The target is the response regulator DrrA from Bacteroidota.

Target sequence: MKKKVLLCDNDPDIIEIVSLILSGKGFQVFISTNCEEVPQKIDKYDPDLIIMDLWIPEMGGEKATVLLKNTPKYQDIPVIILSANNEIENISKRSGADGFIAKPFEIKELVDKINSYINGGAK

Starting nanobody, numbered sequentially along the chain: EVQLVESGGGLVQPGRSLTLSCAASGSISSDNVMGWYRQAPGKQRELVAAIYEGYTYYADSVKGRFTISRDNAKNSIYLQMNSLRPEDTALYYCARIEYIGAGGNYWGQGTQVTVSS

A model of the two together, with the target as the first chain:
């Protein structure tokens, strides 16, 4: 059974390269290019993990993460924040995100981080 | 460290085909993300096609016309370009994509493709 990742980003290169990598690693990937679609996409696809870019229209990834973590239906879904912002660690903490990945990042870093939340570690 | 050398560019008429090749000096495998980028004069470099573990990506502008492939035994990747159009005119770069979201990727010097009547 493939684990499902919702990728929330509007950068075409991030979207396509990350989707390619995760598909090659056996994940099913769904895309949201704005924050307002995220709850609807969660309801539709039932993702196991969310990757949330901070620079995503409209409210931004920080506020979107806060919303998800304060909504009982969604609060248990792991959220990893993805950003080049120097304050990413502080933003992750105050939004309630489960983790973060700083841009630029290596392929291994992305995959290891996702697996740490979905599987509780690699087999 | 990896050195990438592109070849196969040239001047062709619209509707014709070209095959671009990229030879790597270091080892590449299906576990590496390899891609073709292009840059037209006055425009930003754009991702045209990428391949990872048998999975492929194509930009909408080339989907159905271009095909990326990999030959690990020859340490090479290819871009088959069919039905070429003037807007495909660009310097084409082979890349090994190691970092997402910024630099640190390995690039070749590029091979020029010019599509003109």
């Amino acid at each position: 059974m493939k684990k499902k990742v919702l990728l929330c980003d509007n950068d075409p290169d991030i979207i396509e390269i990350v989707s390619l990598i995760l598909s090659g690693k056996g994940f099913q990937v769904f895309i949201s290019t704005n924050c307002e679609e995220v709850p609807q996409k969660i309801d539709k696809y039932d993702p196991d993990l969310i990757i949330m870019d901070l620079w995503i229209p409209e409210m931004g990834g920080e506020k979107a993460t806060v919303l998800l973590k304060n909504t009982p239906k969604y609060q248990d879904i792991p959220v990893i924040i993805l950003s080049a912002n120097n304050e990413i660690e502080n933003i992750s903490k105050r939004s309630g995100a489960d983790g973060f990945i700083a841009k630029p990042f290596e392929i291994k870093e992305l995959v290891d981080k996702i697996n740490s939340y979905i599987n509780g570690g690699a087999k | 460290e990896v050195q990438l050398v592109e070849s196969g560019g040239g001047l062709v008429q619209p509707g014709r085909s070209l095959t671009l090749s990229c030879a790597a000096s270091g080892s590449i495998s299906s576990d590496n993300v390899m891609g073709w980028y292009r840059q037209a004069p006055g425009k930003q470099r754009e991702l045209v096609a990428a391949i990872y573990e048998g999975y492929t990506y194509y930009a909408d502008s080339v989907k159905g016309r271009f095909t990326i492939s990999r030959d690990n035994a020859k340490n090479s990747i290819y871009l088959q370009m069919n039905s070429l159009r003037p807007e495909d005119t660009a310097l084409y770069y082979c890349a090994r994509i190691e970092y997402i979201g910024a630099g640190g990727n390995y690039w070749g010097q590029g091979t020029q493709v010019t599509v003109s009547s």

Every structure and outcome here is a computed prediction, and no binding has been measured.

The first trial makes Y52F in the binder's CDR2, and the substitution is predicted to be neutral. Y52 lies against target L20, I21 and G24 and hydrogen bonds to K25. Phenylalanine loses that bond but keeps the same neighbours, which suggests that the hydroxyl adds little. The starting design stays.

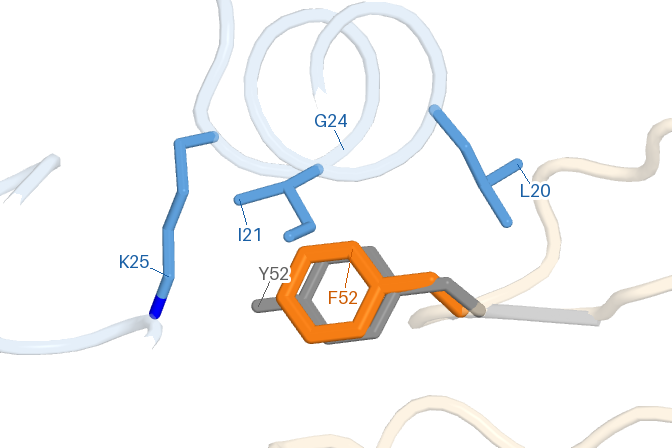
Y52F beside target L20, I21, G24 and K25, with the old side chain in gray, the new one in orange and the target's residues in blue. Each close-up shows one of several predicted models, with close polar atoms joined by dashes; a bond that most other predictions lack is treated as absent in the text.

Trial 2 combines E53S, Y99S and A102W, and comes out behind in the prediction. In CDR3, S99 loses the tyrosine's hydrogen bond to target E106, and W102 only grazes target P104, where alanine sat snugly. In CDR2, S53 gives up a faint contact with target G24 and K25. Any of these losses could be responsible, and the set is dropped.

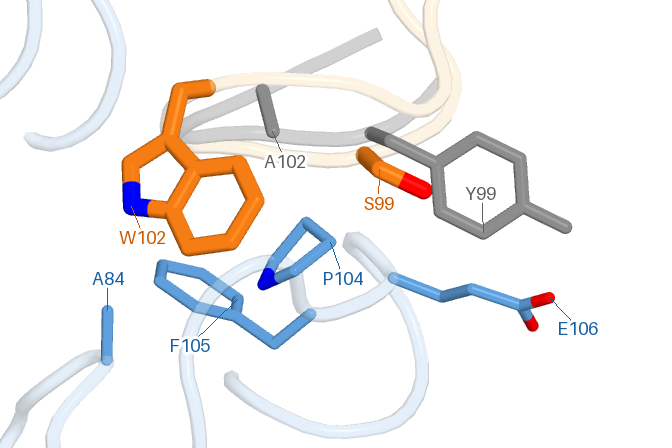
Y99S and A102W with target A84, P104, F105 and E106.

Trial 3 pairs Y52F with Y99R, and the modelled interface improves. Where Y99 hydrogen bonded to target E106, arginine forms a salt bridge, and it also reaches target P104 and hydrogen bonds to its backbone. Binder I100 loses contact with target I17. Since Y52F alone is neutral, the gain probably comes from R99, whose positive charge suits the nearby glutamate. Both substitutions are carried forward.

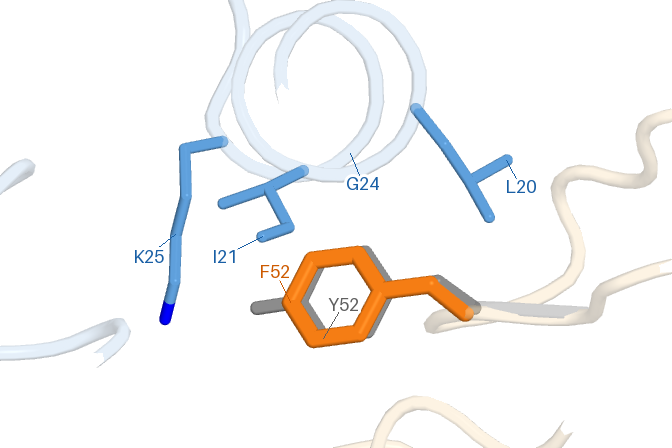
Y52F among target L20, I21, G24 and K25.

In trial 4, the CDR2 substitution Y55A is predicted to be beneficial. The tyrosine covered S23 and G24 on a target helix, whereas alanine touches only S23. Meanwhile, binder Y57 gains a hydrogen bond to target E16, and binder I100 regains target I17. Removing the ring may let the neighbouring residues settle more comfortably. A55 is kept.

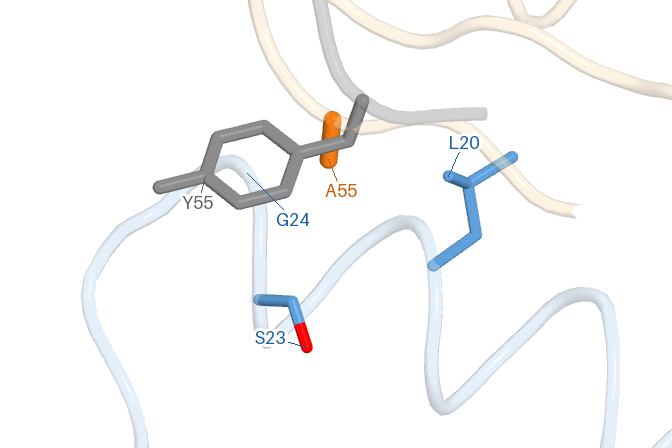
Y55A next to target L20, S23 and G24.

With E53R and G101R in trial 5, the modelled interface deteriorates sharply. In the best design so far, E53 forms a salt bridge with target K25, and G101 in CDR3 brushes target I14 and P104. The variant cannot be placed reliably on the target, so its contacts are unknown. Charge repulsion at position 53 and crowding at 101 are both plausible, and neither arginine is kept.

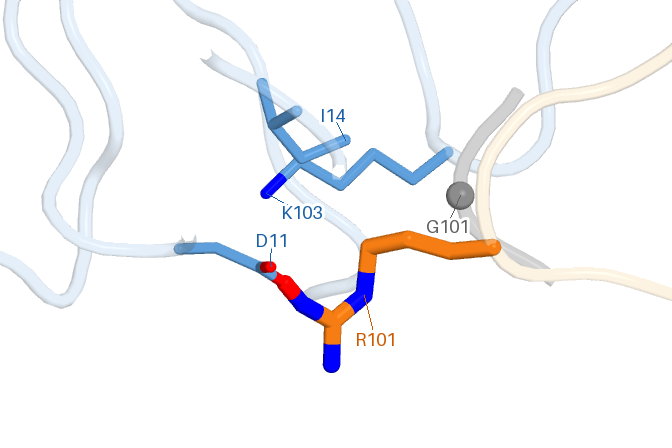
G101R with target D11, I14 and K103.

Trial 6, R99K, comes out about level in the prediction. Lysine lies along target P104, F105 and E106 without arginine's salt bridge or its hydrogen bond to the backbone. Those particular bonds therefore seem dispensable, and a long, positively charged side chain may be enough. R99 remains.

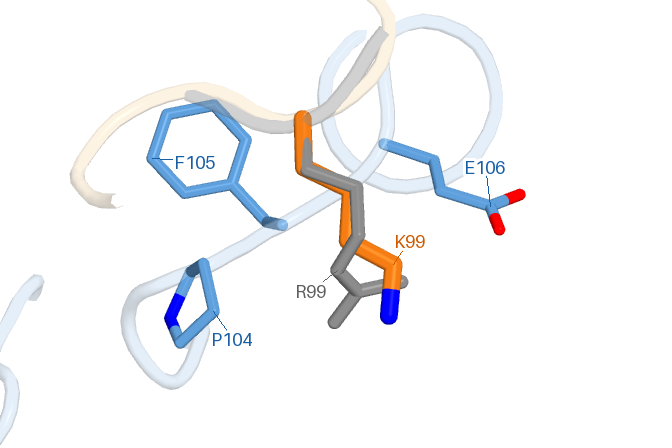
R99K alongside target P104, F105 and E106.

Trial 7 introduces Y57H, E98F and A102K, which together are predicted to be neutral. H57 still touches target E16 but loses the hydrogen bond, F98 stays as peripheral as the glutamate was, and K102 loosens the contact with target P104. Binder R99 also loses its bond to the target backbone, and binder I100 parts from target I17. The contacts do not explain why these losses cost so little. The set is not adopted.

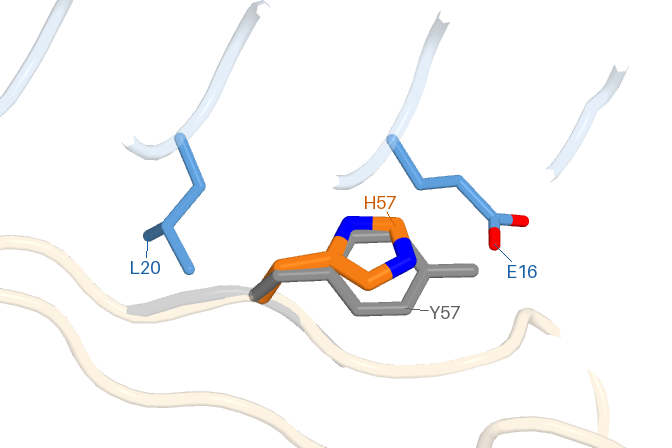
Y57H near target E16 and L20.

Trial 8 makes F52L and comes out far behind in the prediction. F52 nestles among target L20, I21, G24, K25 and I107, but with leucine no dependable binding arrangement emerges. Because tyrosine and phenylalanine both serve here, this patch appears to need a broad aromatic ring, which hydrophobicity alone cannot replace. F52 stays.

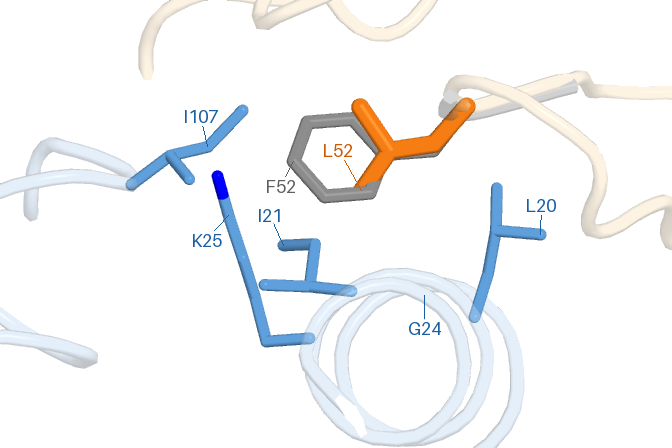
F52L with target L20, I21, G24, K25 and I107.

In trial 9, A50V and Y57H in CDR2 are jointly predicted to be deleterious. A50 hardly reaches target L20, while valine presses against both I17 and L20. H57 again lacks the hydrogen bond to target E16. Its tolerance in trial 7 hints that valine crowds the helix, but neither substitution is tested alone. Both are discarded.

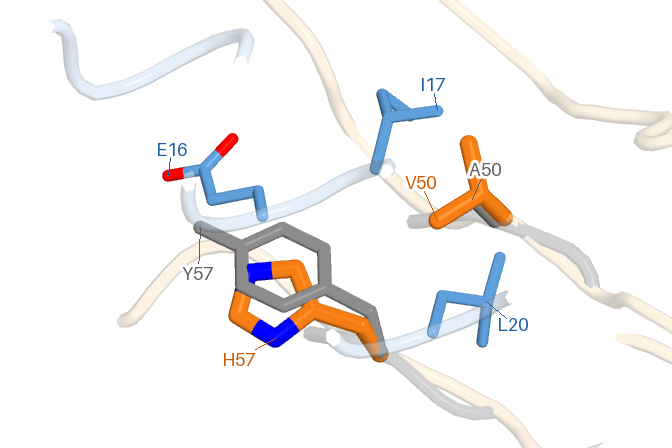
Y57H and A50V beside target E16, I17 and L20.

Trial 10 brings together N32Y, I100V and N105D, and comes out ahead in the prediction. In CDR3, V100 keeps isoleucine's contacts with target I17 and F105, including the backbone-to-backbone hydrogen bond with F105, but no longer reaches I21 or I107. Binder position 32 in CDR1 only skims target I107 before and after, and binder position 105 makes no lasting contact in either form. The contacts offer no clear reason for the gain, and all three substitutions go forward together.

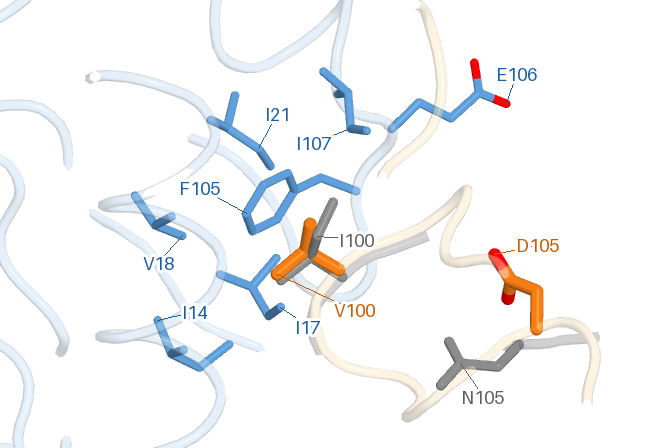
I100V and N105D with target I14, I17, V18, I21, F105, E106 and I107.

A102S, in trial 11, leaves the modelled interface essentially unchanged. Serine rests on target P104 just as alanine does, so another small side chain seems to fit, with no evident benefit from its hydroxyl. A102 is retained.

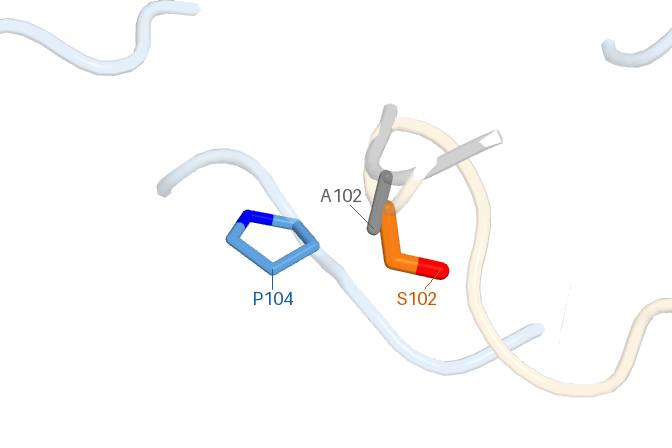
A102S against target P104.

Trial 12 makes G101W, and the modelled interface deteriorates. Glycine only brushes target I14 and P104, whereas tryptophan leans on both and on K103. The added contact does not help, perhaps because CDR3 needs glycine's small size or backbone flexibility here. That would also fit the result of trial 5, which included G101R. G101 stays.

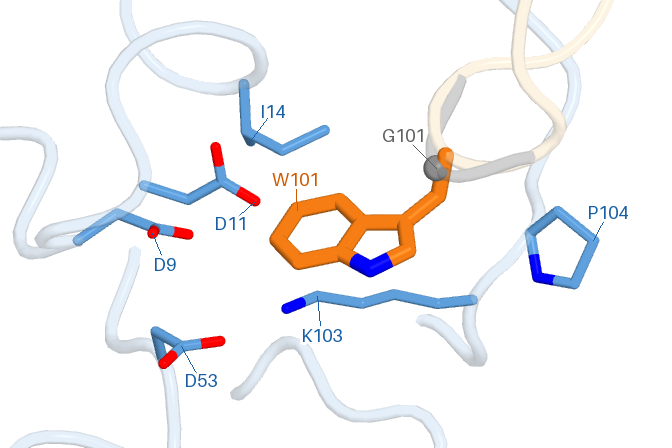
G101W among target D9, D11, I14, D53, K103 and P104.

Trial 13 combines F52V, R99K and A102M, and is predicted to be strongly deleterious. Beforehand, F52 touches target L20, I21, K25 and I107, while R99 and A102 lie on the target loop around P104. Afterwards, the binder's position is too uncertain to interpret. Losing the ring at 52 is the likeliest cause, given the earlier results for F52L and R99K, although M102 may contribute. None is kept.

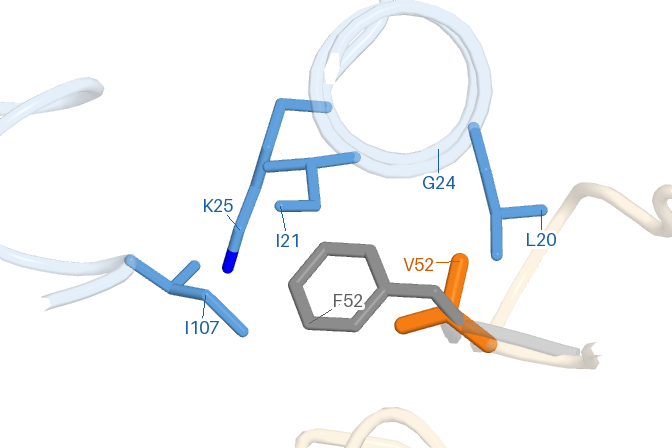
F52V with target L20, I21, G24, K25 and I107.

Y57W comes out behind in the prediction in trial 14. Tryptophan stays against target E16 but lacks tyrosine's hydrogen bond. That bond also disappears in the neutral trial 7, so the bulk of the double ring is the more likely problem. Y57 remains.

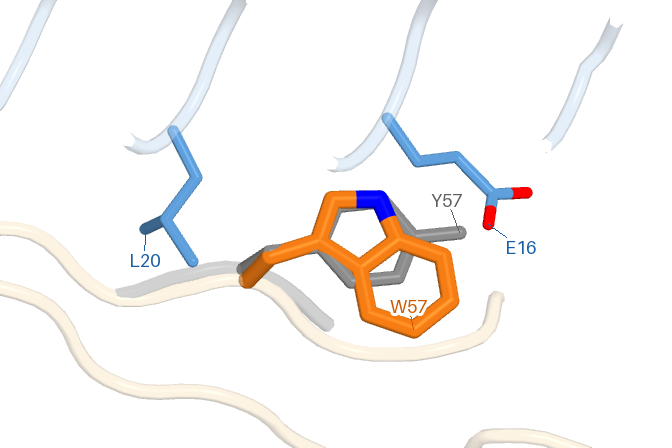
Y57W beside target E16 and L20.

Trial 15 makes G104P in the binder's CDR3, and the modelled interface improves. Neither glycine nor proline has a stable contact with the target, so the effect is presumably indirect. Proline restricts the backbone and may hold the loop in a shape that suits the site. It joins the best design so far.

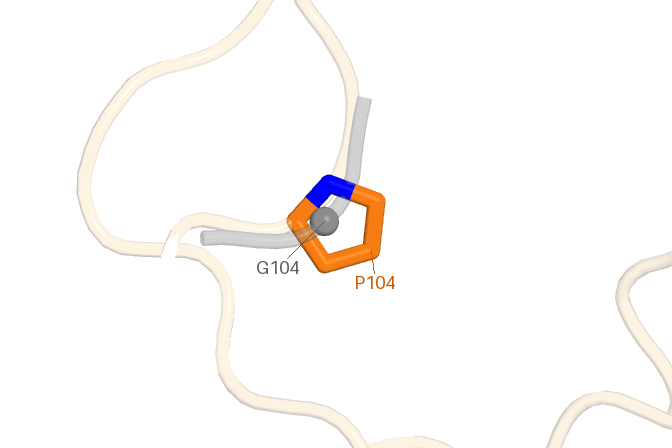
G104P in the binder, with no target residue close enough to be drawn.

In trial 16, D31Y in CDR1 is predicted to be neutral. Aspartate is only just within reach of target K25 and I107, while tyrosine lies against both and K108. Binder E98 gains a backbone-to-backbone hydrogen bond with target I107, but binder V33 loses target I17. The gains and the loss may offset each other, and D31 stays.

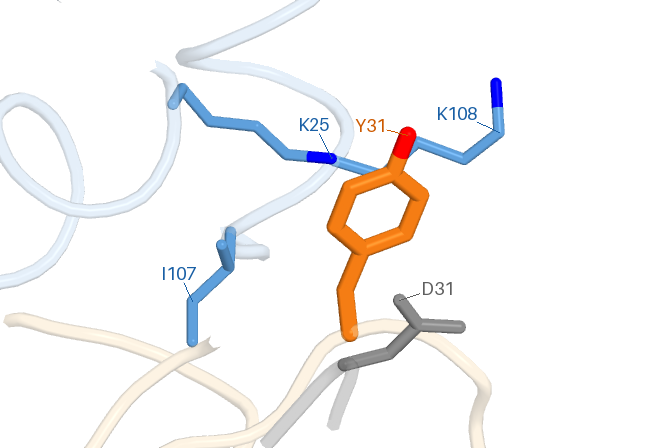
D31Y near target K25, I107 and K108.

Trial 17, Y57F, makes no appreciable difference to the prediction. Phenylalanine keeps the contact with target E16 and gives up the hydrogen bond. This supports the inference that ring size matters more here than the hydroxyl does. Y57 is retained.

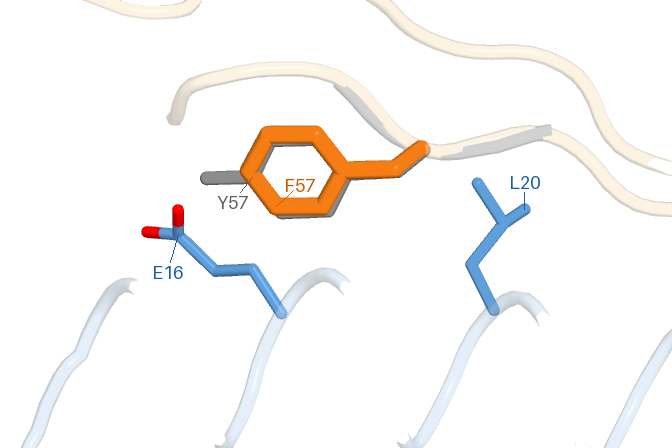
Y57F next to target E16 and L20.

Trial 18 pairs Y32M with T56L and comes out about even in the prediction. Before and after, binder position 32 merely grazes target I107, and position 56 does the same with target L20. Both seem too peripheral for these substitutions to matter, and neither is adopted.

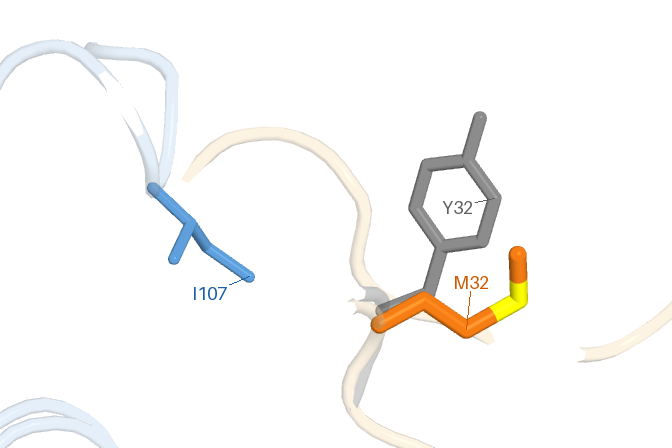
Y32M near target I107.

With V100Y in trial 19, the modelled interface deteriorates severely. Tyrosine preserves valine's contacts with target I17 and F105 and the backbone bond to F105. It also extends to target D13 and I14, hydrogen bonding to the D13 backbone. However, binder V33 and I97 both lose target I17, which suggests that the large ring props the binder away from the helix. V100 stays.

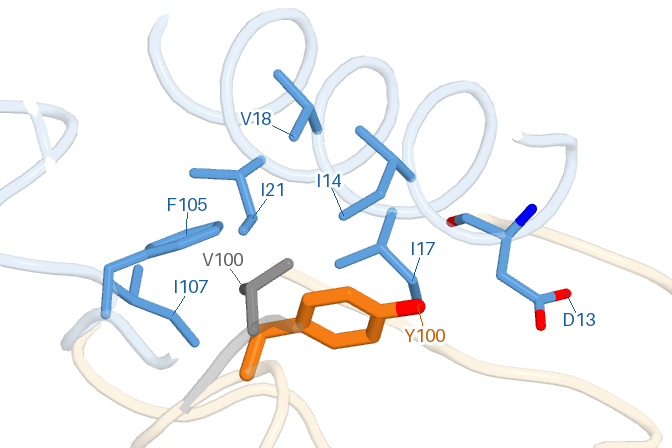
V100Y among target D13, I14, I17, V18, I21, F105 and I107.

The best design overall is the one from trial 15, carrying N32Y, Y52F, Y55A, Y99R, I100V, G104P and N105D. It comes out far ahead of the start in the prediction, and its interface is modelled with confidence.

Final sequence: EVQLVESGGGLVQPGRSLTLSCAASGSISSDYVMGWYRQAPGKQRELVAAIFEGATYYADSVKGRFTISRDNAKNSIYLQMNSLRPEDTALYYCARIERVGAGPDYWGQGTQVTVSS

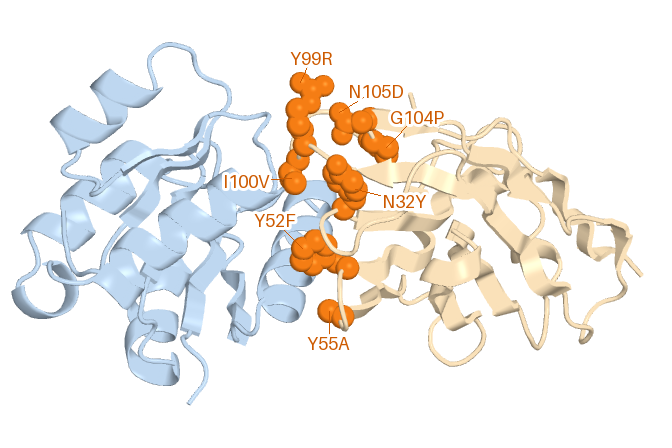
The whole final complex, with the target in pale blue, the binder in pale orange and the side chains that differ from the start as orange spheres.

Against this target, the predictions favor a binder that covers the hydrophobic helix face formed by I17, L20 and I21 and holds the neighbouring loop from P104 to E106. On the helix, they call for an aromatic ring at binder position 52, supported by binder V33 and I97. At binder position 100, they favor a compact, branched side chain, valine or isoleucine, that touches target I17 while its backbone bonds to target F105.

Around that core, they favor a long, positive side chain at binder position 99 near target E106, a small one at 55, and a single aromatic ring at 57 against target E16. Proline at binder position 104 appears to help from outside the interface. The best design also keeps E53 paired with target K25 and small residues at 50 and 102, although the evidence against altering that charge or adding bulk comes only from combined substitutions. The changes to avoid are an aliphatic residue at 52, tyrosine at 100, a bulky replacement for G101 and tryptophan at 57, even when the larger side chain touches more of the target.